Minibinder design against the sulfurtransferase SufU

The target is SufU, a bacterial zinc-dependent sulfurtransferase involved in supplying sulfur for iron-sulfur cluster assembly.

Target sequence: MIDETFYEYLISRYKNLRNKGKIENADIVYEEGNPSCGDMIKIYVKLSEDKNVIEDVKFEGKGCTISQVSADILADMVKGKKIEEAKKLDKKEFISELGIELSPIRIKCALLAYKVFKMGAYGIKIDDEKI

The starting design is a helical minibinder of 71 residues: GPSNLSLLEITKIIARMVKAGITDAREILRYFRERGSSQQEVEEGLEFAAAFYPKYDEVLERVYREMKRLN

Folding the sequences together gives this model.
Amino acid sequence: MIDETFYEYLISRYKNLRNKGKIENADIVYEEGNPSCGDMIKIYVKLSEDKNVIEDVKFEGKGCTISQVSADILADMVKGKKIEEAKKLDKKEFISELGIELSPIRIKCALLAYKVFKMGAYGIKIDDEKI
Amino acid sequence: GPSNLSLLEITKIIARMVKAGITDAREILRYFRERGSSQQEVEEGLEFAAAFYPKYDEVLERVYREMKRLN
């Protein structure tokens, strides 16, 4: 049975998204949609001067509440990390930060920001089935 | 809007209604509108309900899609 504390946490984050917005002159800008439901997430990453550390992450998007709150949590998880370490962020580790068990449909919503971040950071398109 | 119901309460009530077999989008929306919730708040509650109660995700997704058509 899922702990209602995580329900309130996720809803609270959704109502006060800390990382929604744009970054002018971002080092990485990437966007992707979920063709199944029309969700869209655009991620902005600002790196340190030596390009080694993520200084800031913001996102914009249209889509379901889970895709929005997942993007906000992802931004917090990768800020301050070395970009090469952040690129290796494990999918299961990311999902565990949401603190709830998600259906297959909602897992795809939650992973949209993760996919966008990975694709933008690697500079390549990654197959949805392989991430 | 100035609803007495929080988004968490809306989410939980929606799940209870669906568990009880109330799955008509118009009926669900009317229930919440009569209690001061906007259609947008109910749609958000449906999305969270589908995420929090995965056994009902297909039913809740269908209700959500039907409710979007009422706009």

The site combines the target's N-terminal helix, from E4 to K15, with the segment from G63 to I66 and the stretch from I100 to R106. It offers both hydrophobic and charged side chains, and the binder meets it mainly with helices 1, 3 and 4. All structures and binding effects here are predictions from computer-generated interfaces, not measurements. Each round makes one or more replacements in the template, meaning the best design so far, and is compared with it.

Round 1. The replacement is L to M at position 8, in binder helix 1, where the leucine rests against target E8 and I11. Predicted affinity is essentially unchanged, and the starting design remains the template. Methionine keeps those contacts and also reaches target Y7. Either hydrophobic side chain seems to cover this patch adequately.

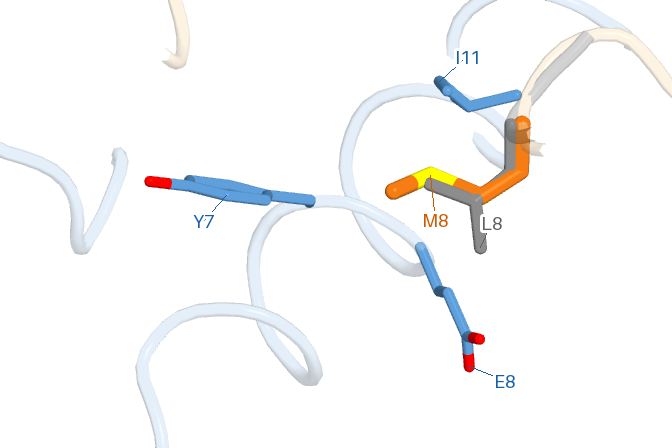
L to M at position 8 beside target Y7, E8 and I11, with the old side chain in gray, the new one in orange and target residues in blue. Throughout, dashed lines are the polar contacts of just the one model drawn; the text follows the consensus of the predictions, so the two can differ.

Round 2. Three replacements come together: E to P at position 47, F to R at position 48 and Y to N at position 53. In helix 3, binder E47 lies against target C64 and T65 and hydrogen-bonds to the T65 backbone, while F48 nestles among target L10, I11, Y14, T65 and I66. Binder Y53, in a loop, only grazes target Y7. The variant underperforms in silico and is dropped. It has no reliably modelled pose. Proline may distort the helix, and arginine brings charge to a largely nonpolar patch, but the effects cannot be separated.

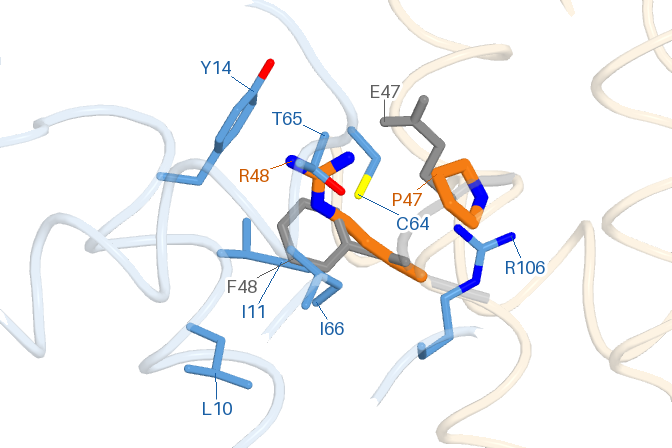
F to R at position 48 and E to P at position 47, overlaid on the template's pose near target L10, I11, Y14, C64, T65 and I66.

Round 3. The replacement is E to Q at position 47, the binder residue that touches target C64 and T65 and hydrogen-bonds to the T65 backbone. This is expected to enhance affinity, and the variant becomes the template. Glutamine makes the same contacts, so they do not explain the gain. Possibly a neutral amide keeps the hydrogen bond while costing less than a carboxylate to shield from water.

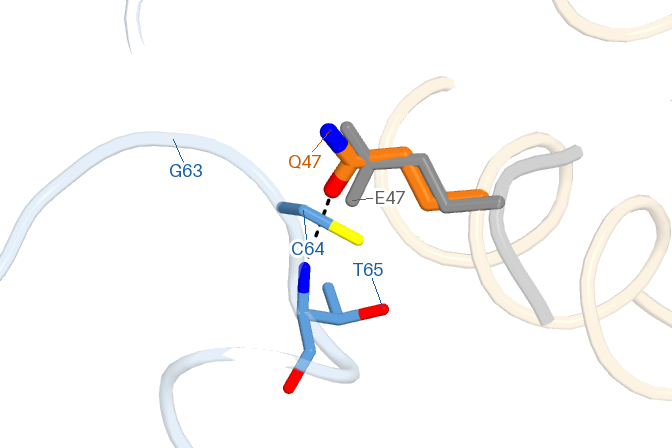
E to Q at position 47, with target G63, C64 and T65.

Round 4. This round combines A to Q at position 51, Y to F at position 53 and R to T at position 65. In the template, A51 of helix 3 sits against target I66 and R106. Binder Y53 brushes target Y7, and R65, in helix 4, has only glancing contact with target S36 and C37. The variant comes out far behind in the prediction and is set aside. Its placement on the target is uncertain. Position 51 is the most closely involved in the interface, though this round alone cannot single it out.

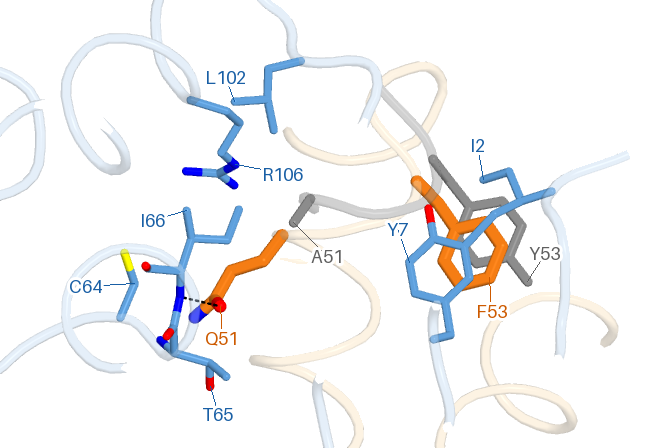
A to Q at position 51 and Y to F at position 53, with target residues including Y7, I66, L102 and R106.

Round 5. Here A to Q at position 51 is made alone, exchanging the methyl group that meets target I66 and R106 for a longer, polar side chain. The result is a much poorer predicted binder and is not kept. No dependable pose emerges. This replacement is enough to account for a loss like that in round 4, probably because helix 3 runs too close to the target here to accommodate glutamine.

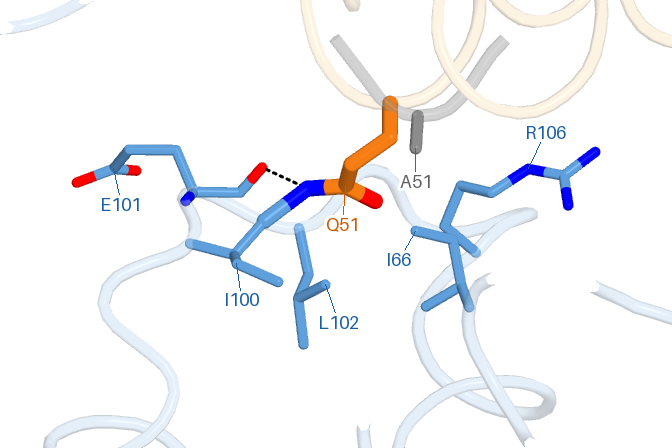
A to Q at position 51, with target I66, I100, E101, L102 and R106.

Round 6. The replacements are K to I at position 12, E to K at position 44 and A to E at position 51. Binder K12, in helix 1, forms a salt bridge with target E4. Binder E44, in helix 3, hydrogen-bonds to target Y14 and lies against Y14 and T65, while A51 meets target I66 and R106. The set is expected to reduce affinity sharply, so the template stands. The model cannot place the variant with confidence. Crowding at position 51 would fit round 5, but removing the salt bridge and reversing the charge at position 44 may also contribute.

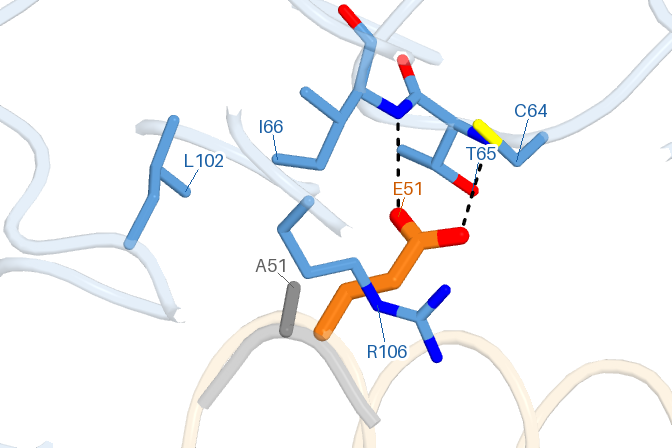
A to E at position 51, with target C64, T65, I66, L102 and R106.

Round 7. The binder receives K to Y at position 12, F to P at position 48 and R to K at position 65. K12 pairs with target E4, F48 covers target L10, I11, Y14, T65 and I66, and R65 skims target S36 and C37. The combination is computed to be strongly unfavorable and is discarded. No clear binding mode is found. Proline both removes the aromatic ring and tends to break helices, and tyrosine cannot form a salt bridge, but no single cause is established.

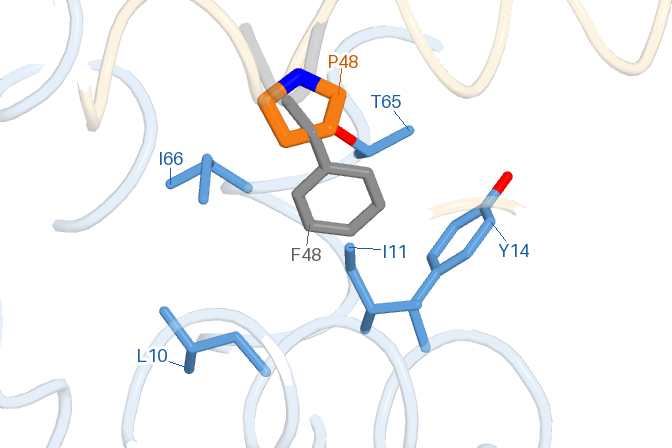
F to P at position 48, overlaid on the template's pose beside target L10, I11, Y14, T65 and I66.

Round 8. The replacement is Q to L at position 47, where glutamine touches target C64 and T65 and hydrogen-bonds to the T65 backbone. The variant comes out behind in the prediction, and glutamine stays. The new pose is too uncertain to read contacts from. Leucine's side chain cannot hydrogen-bond, which suggests that the gain in round 3 needed polarity as well as the loss of charge.

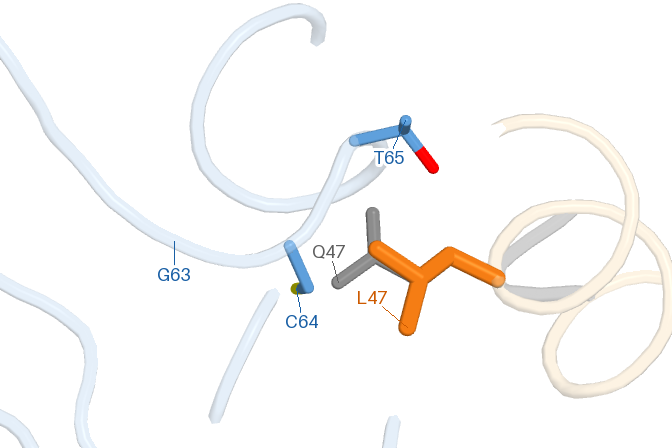
Q to L at position 47, with target G63, C64 and T65.

Round 9. This round makes E to Q at position 44, D to Q at position 57 and R to H at position 65. Binder E44 hydrogen-bonds to target Y14 and touches T65. In helix 4, D57 hydrogen-bonds to target S103 and forms a salt bridge with R106, while R65 hardly reaches target S36 and C37. The variant underperforms badly in silico and is not carried forward. It lacks a trustworthy pose. Neutralizing both acids plausibly weakens the polar contacts at Y14 and R106, though none of these replacements is tested alone.

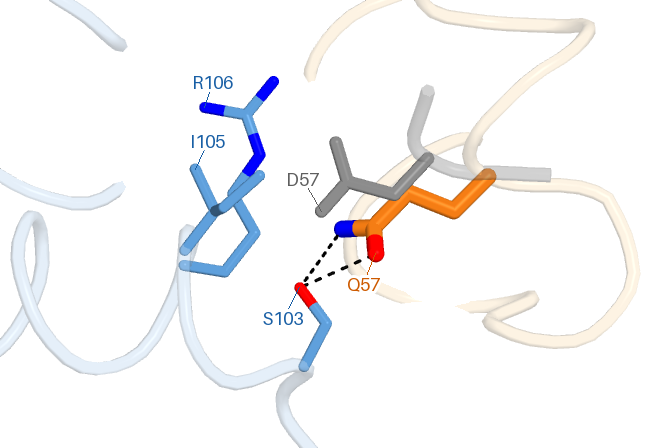
D to Q at position 57, with target S103, I105 and R106.

Round 10. L to M at position 8 is tried again, now with Q47 present and the leucine still against target E8 and I11. The two designs come out about level in the prediction, and the template is retained. Methionine once more adds contact with target Y7, which seems to be worth little by itself.

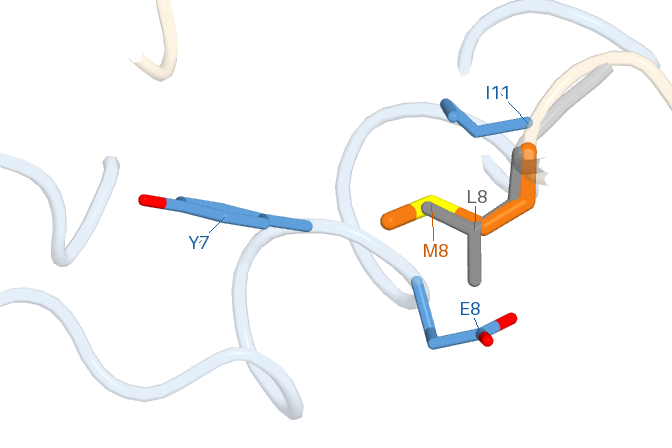
L to M at position 8, with target Y7, E8 and I11.

Round 11. The replacement is E to D at position 61, in binder helix 4, where the glutamate forms a salt bridge with target R106. It is computed to be roughly neutral, so the template is unchanged. Aspartate preserves the bridge despite being shorter, perhaps because the flexible arginine can adjust to either acid.

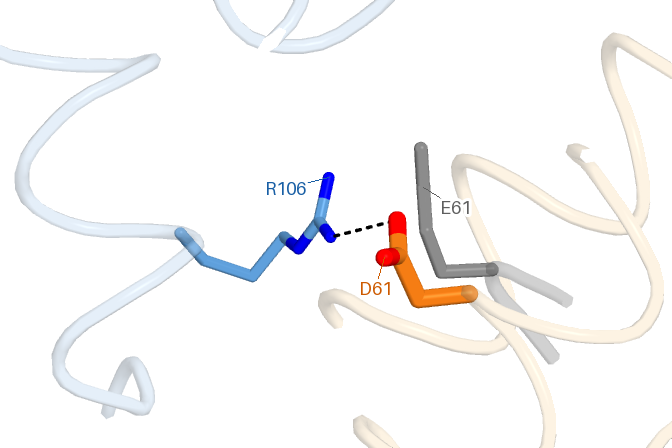
E to D at position 61, with target R106.

Round 12. F to Y at position 48 adds a hydroxyl to the ring that lies among target L10, I11, Y14, T65 and I66. This is expected to reduce affinity greatly, and phenylalanine stays. The prediction settles on no convincing pose. The likely reason is a snug, mostly nonpolar pocket with neither room nor a hydrogen-bond partner for the hydroxyl.

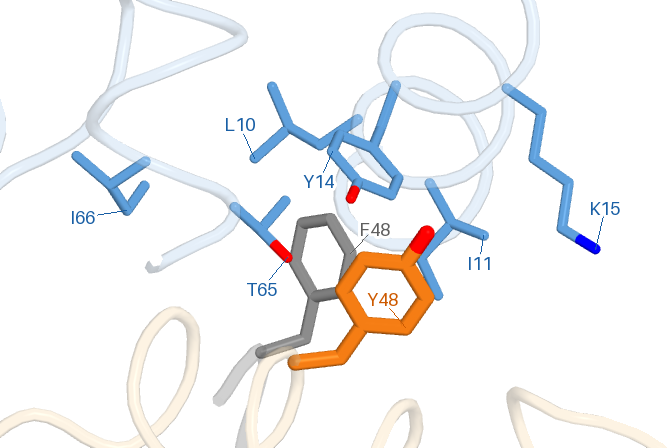
F to Y at position 48, with target L10, I11, Y14, K15, T65 and I66.

Round 13. The replacements are L to M at position 8, D to E at position 57 and E to D at position 61. Binder L8 touches target E8 and I11, D57 engages target S103 and R106, and E61 also pairs with R106. The variant outperforms the template in silico and takes its place, carrying all three forward. M8 adds target Y7, and D61 keeps its salt bridge. E57 retains the S103 hydrogen bond and R106 salt bridge, but now leans on target I105 instead of S103 and R106. Elsewhere, binder L7 gains contact with target K15, and binder P54 loses S103. The longer acid at position 57 may fit better, but it is never tested alone, so the gain belongs to the combination.

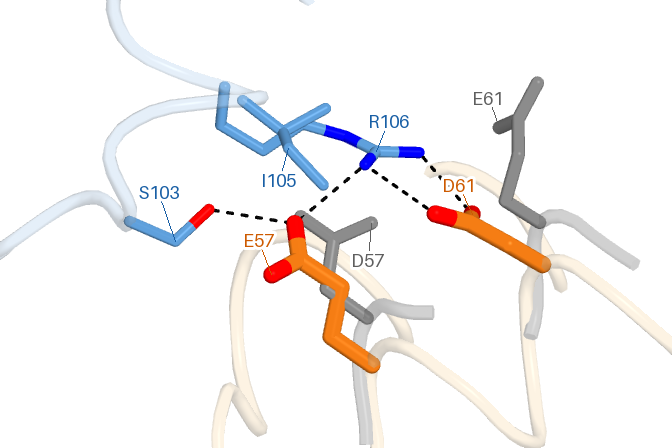
D to E at position 57 and E to D at position 61, with target S103, I105 and R106.

Round 14. The replacement is G to S at position 1, the binder's N-terminus, which has no lasting contact with the target. Predicted affinity is about the same, and glycine is retained. Serine makes no steady contact either, as might be expected of a loose chain end.

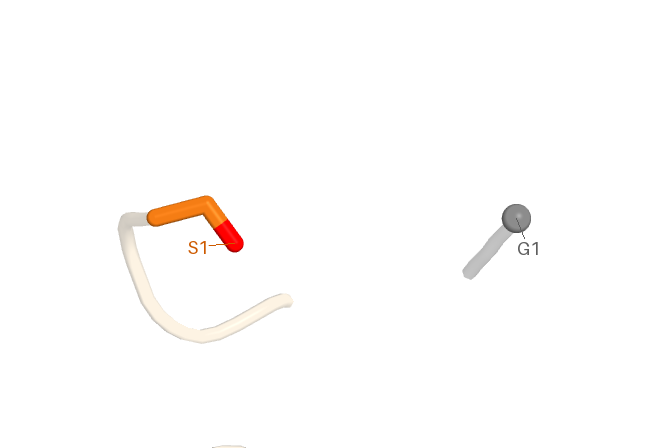
G to S at position 1, with the old binder overlaid on the new pose and no target residue near enough to draw.

Round 15. This round joins E to D at position 44, F to I at position 48 and D to S at position 61. Binder E44 hydrogen-bonds to target Y14, F48 fills the pocket between target L10, I11, Y14, T65 and I66, and D61 pairs with target R106. The variant is a far poorer predicted binder and is rejected. Its position on the target is unresolved. Aspartate may fall short of Y14, isoleucine may underfill the pocket, and serine has no charge to offer R106. Their separate shares are unknown.

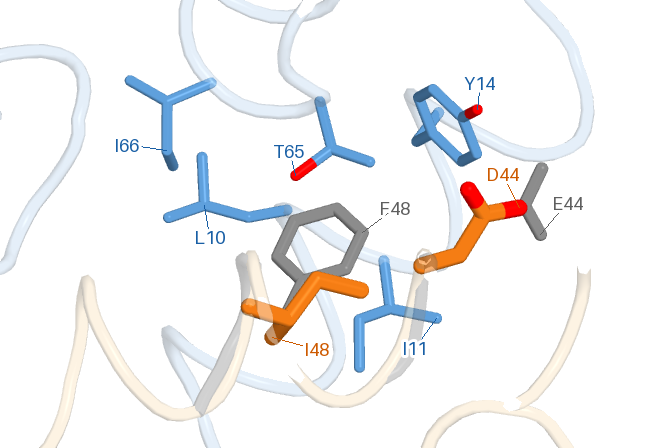
F to I at position 48 and E to D at position 44, overlaid on the template's pose near target L10, I11, Y14, T65 and I66.

Round 16. The replacement is Q to Y at position 47, where the glutamine lies along target C64 and T65 and hydrogen-bonds to the T65 backbone. It is computed to be highly unfavorable, and the template holds. The modelled pose is unreliable. Tyrosine can hydrogen-bond, but its bulky, rigid ring probably cannot put a polar group where glutamine or glutamate does.

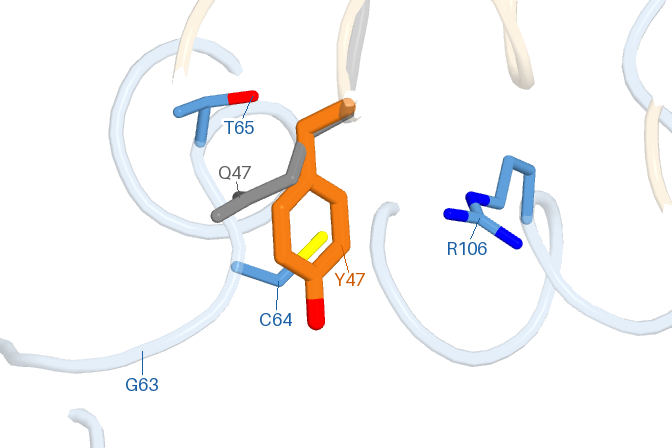
Q to Y at position 47, with target G63, C64, T65 and R106.

Round 17. The replacement is I to E at position 13, a residue of binder helix 1 with no persistent target contact. The variant comes out ahead in the prediction and becomes the template. Glutamate makes no steady contact either, so the contacts offer no explanation. A charged, helix-friendly residue may simply suit this part of the binder better than isoleucine.

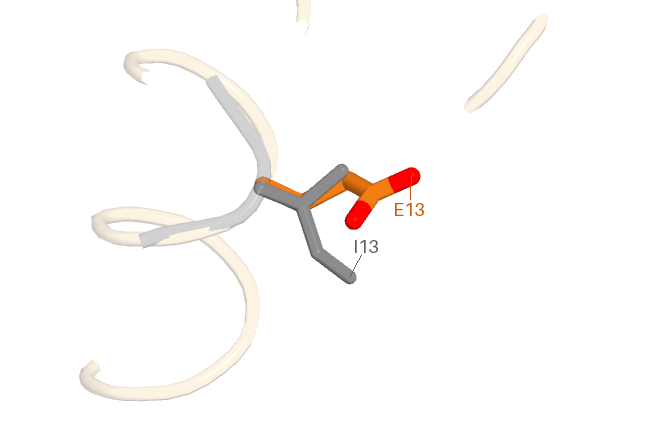
I to E at position 13, with no target residue near enough to draw.

The design from round 17 is the best overall. It differs from the start by M8, E13, Q47, E57 and D61, is a far better predicted binder, and has a confidently modelled interface.

Final sequence: GPSNLSLMEITKEIARMVKAGITDAREILRYFRERGSSQQEVEEGLQFAAAFYPKYEEVLDRVYREMKRLN

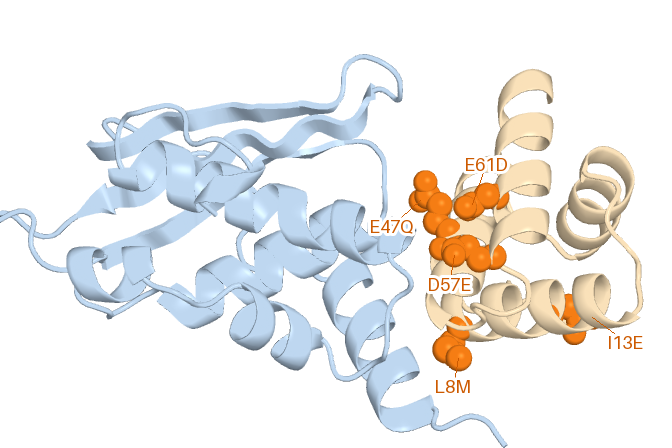
The final complex, with the target in pale blue, the binder in pale orange and side chains that differ from the start as orange spheres.

The predictions favor a closely fitted hydrophobic center on binder helix 3. Position 48 suits phenylalanine, set among target L10, I11, Y14, T65 and I66, and position 51 suits a small residue such as alanine against target I66 and R106. Binder F52 extends this center to target Y7, I11 and I100, while L7 and either leucine or methionine at position 8 cover the target's first helix. L7 and F52 are never varied, so their importance is inferred from contacts alone.

Around that center, the predictions favor polar partners. Glutamine is the best residue tried at position 47, where it hydrogen-bonds to the target T65 backbone. Acids at positions 57 and 61 meet target R106, with E57 also bonding to S103. Binder E44 pairs with target Y14 and binder K12 with target E4, although both are altered only alongside other replacements. Off the interface, glutamate is preferred to isoleucine at position 13.

The clearest things to avoid, on these predictions, are tyrosine at position 48, glutamine at position 51, and leucine or tyrosine at position 47. Combinations that put proline in helix 3 or remove an acid facing target R106 also fare poorly in silico.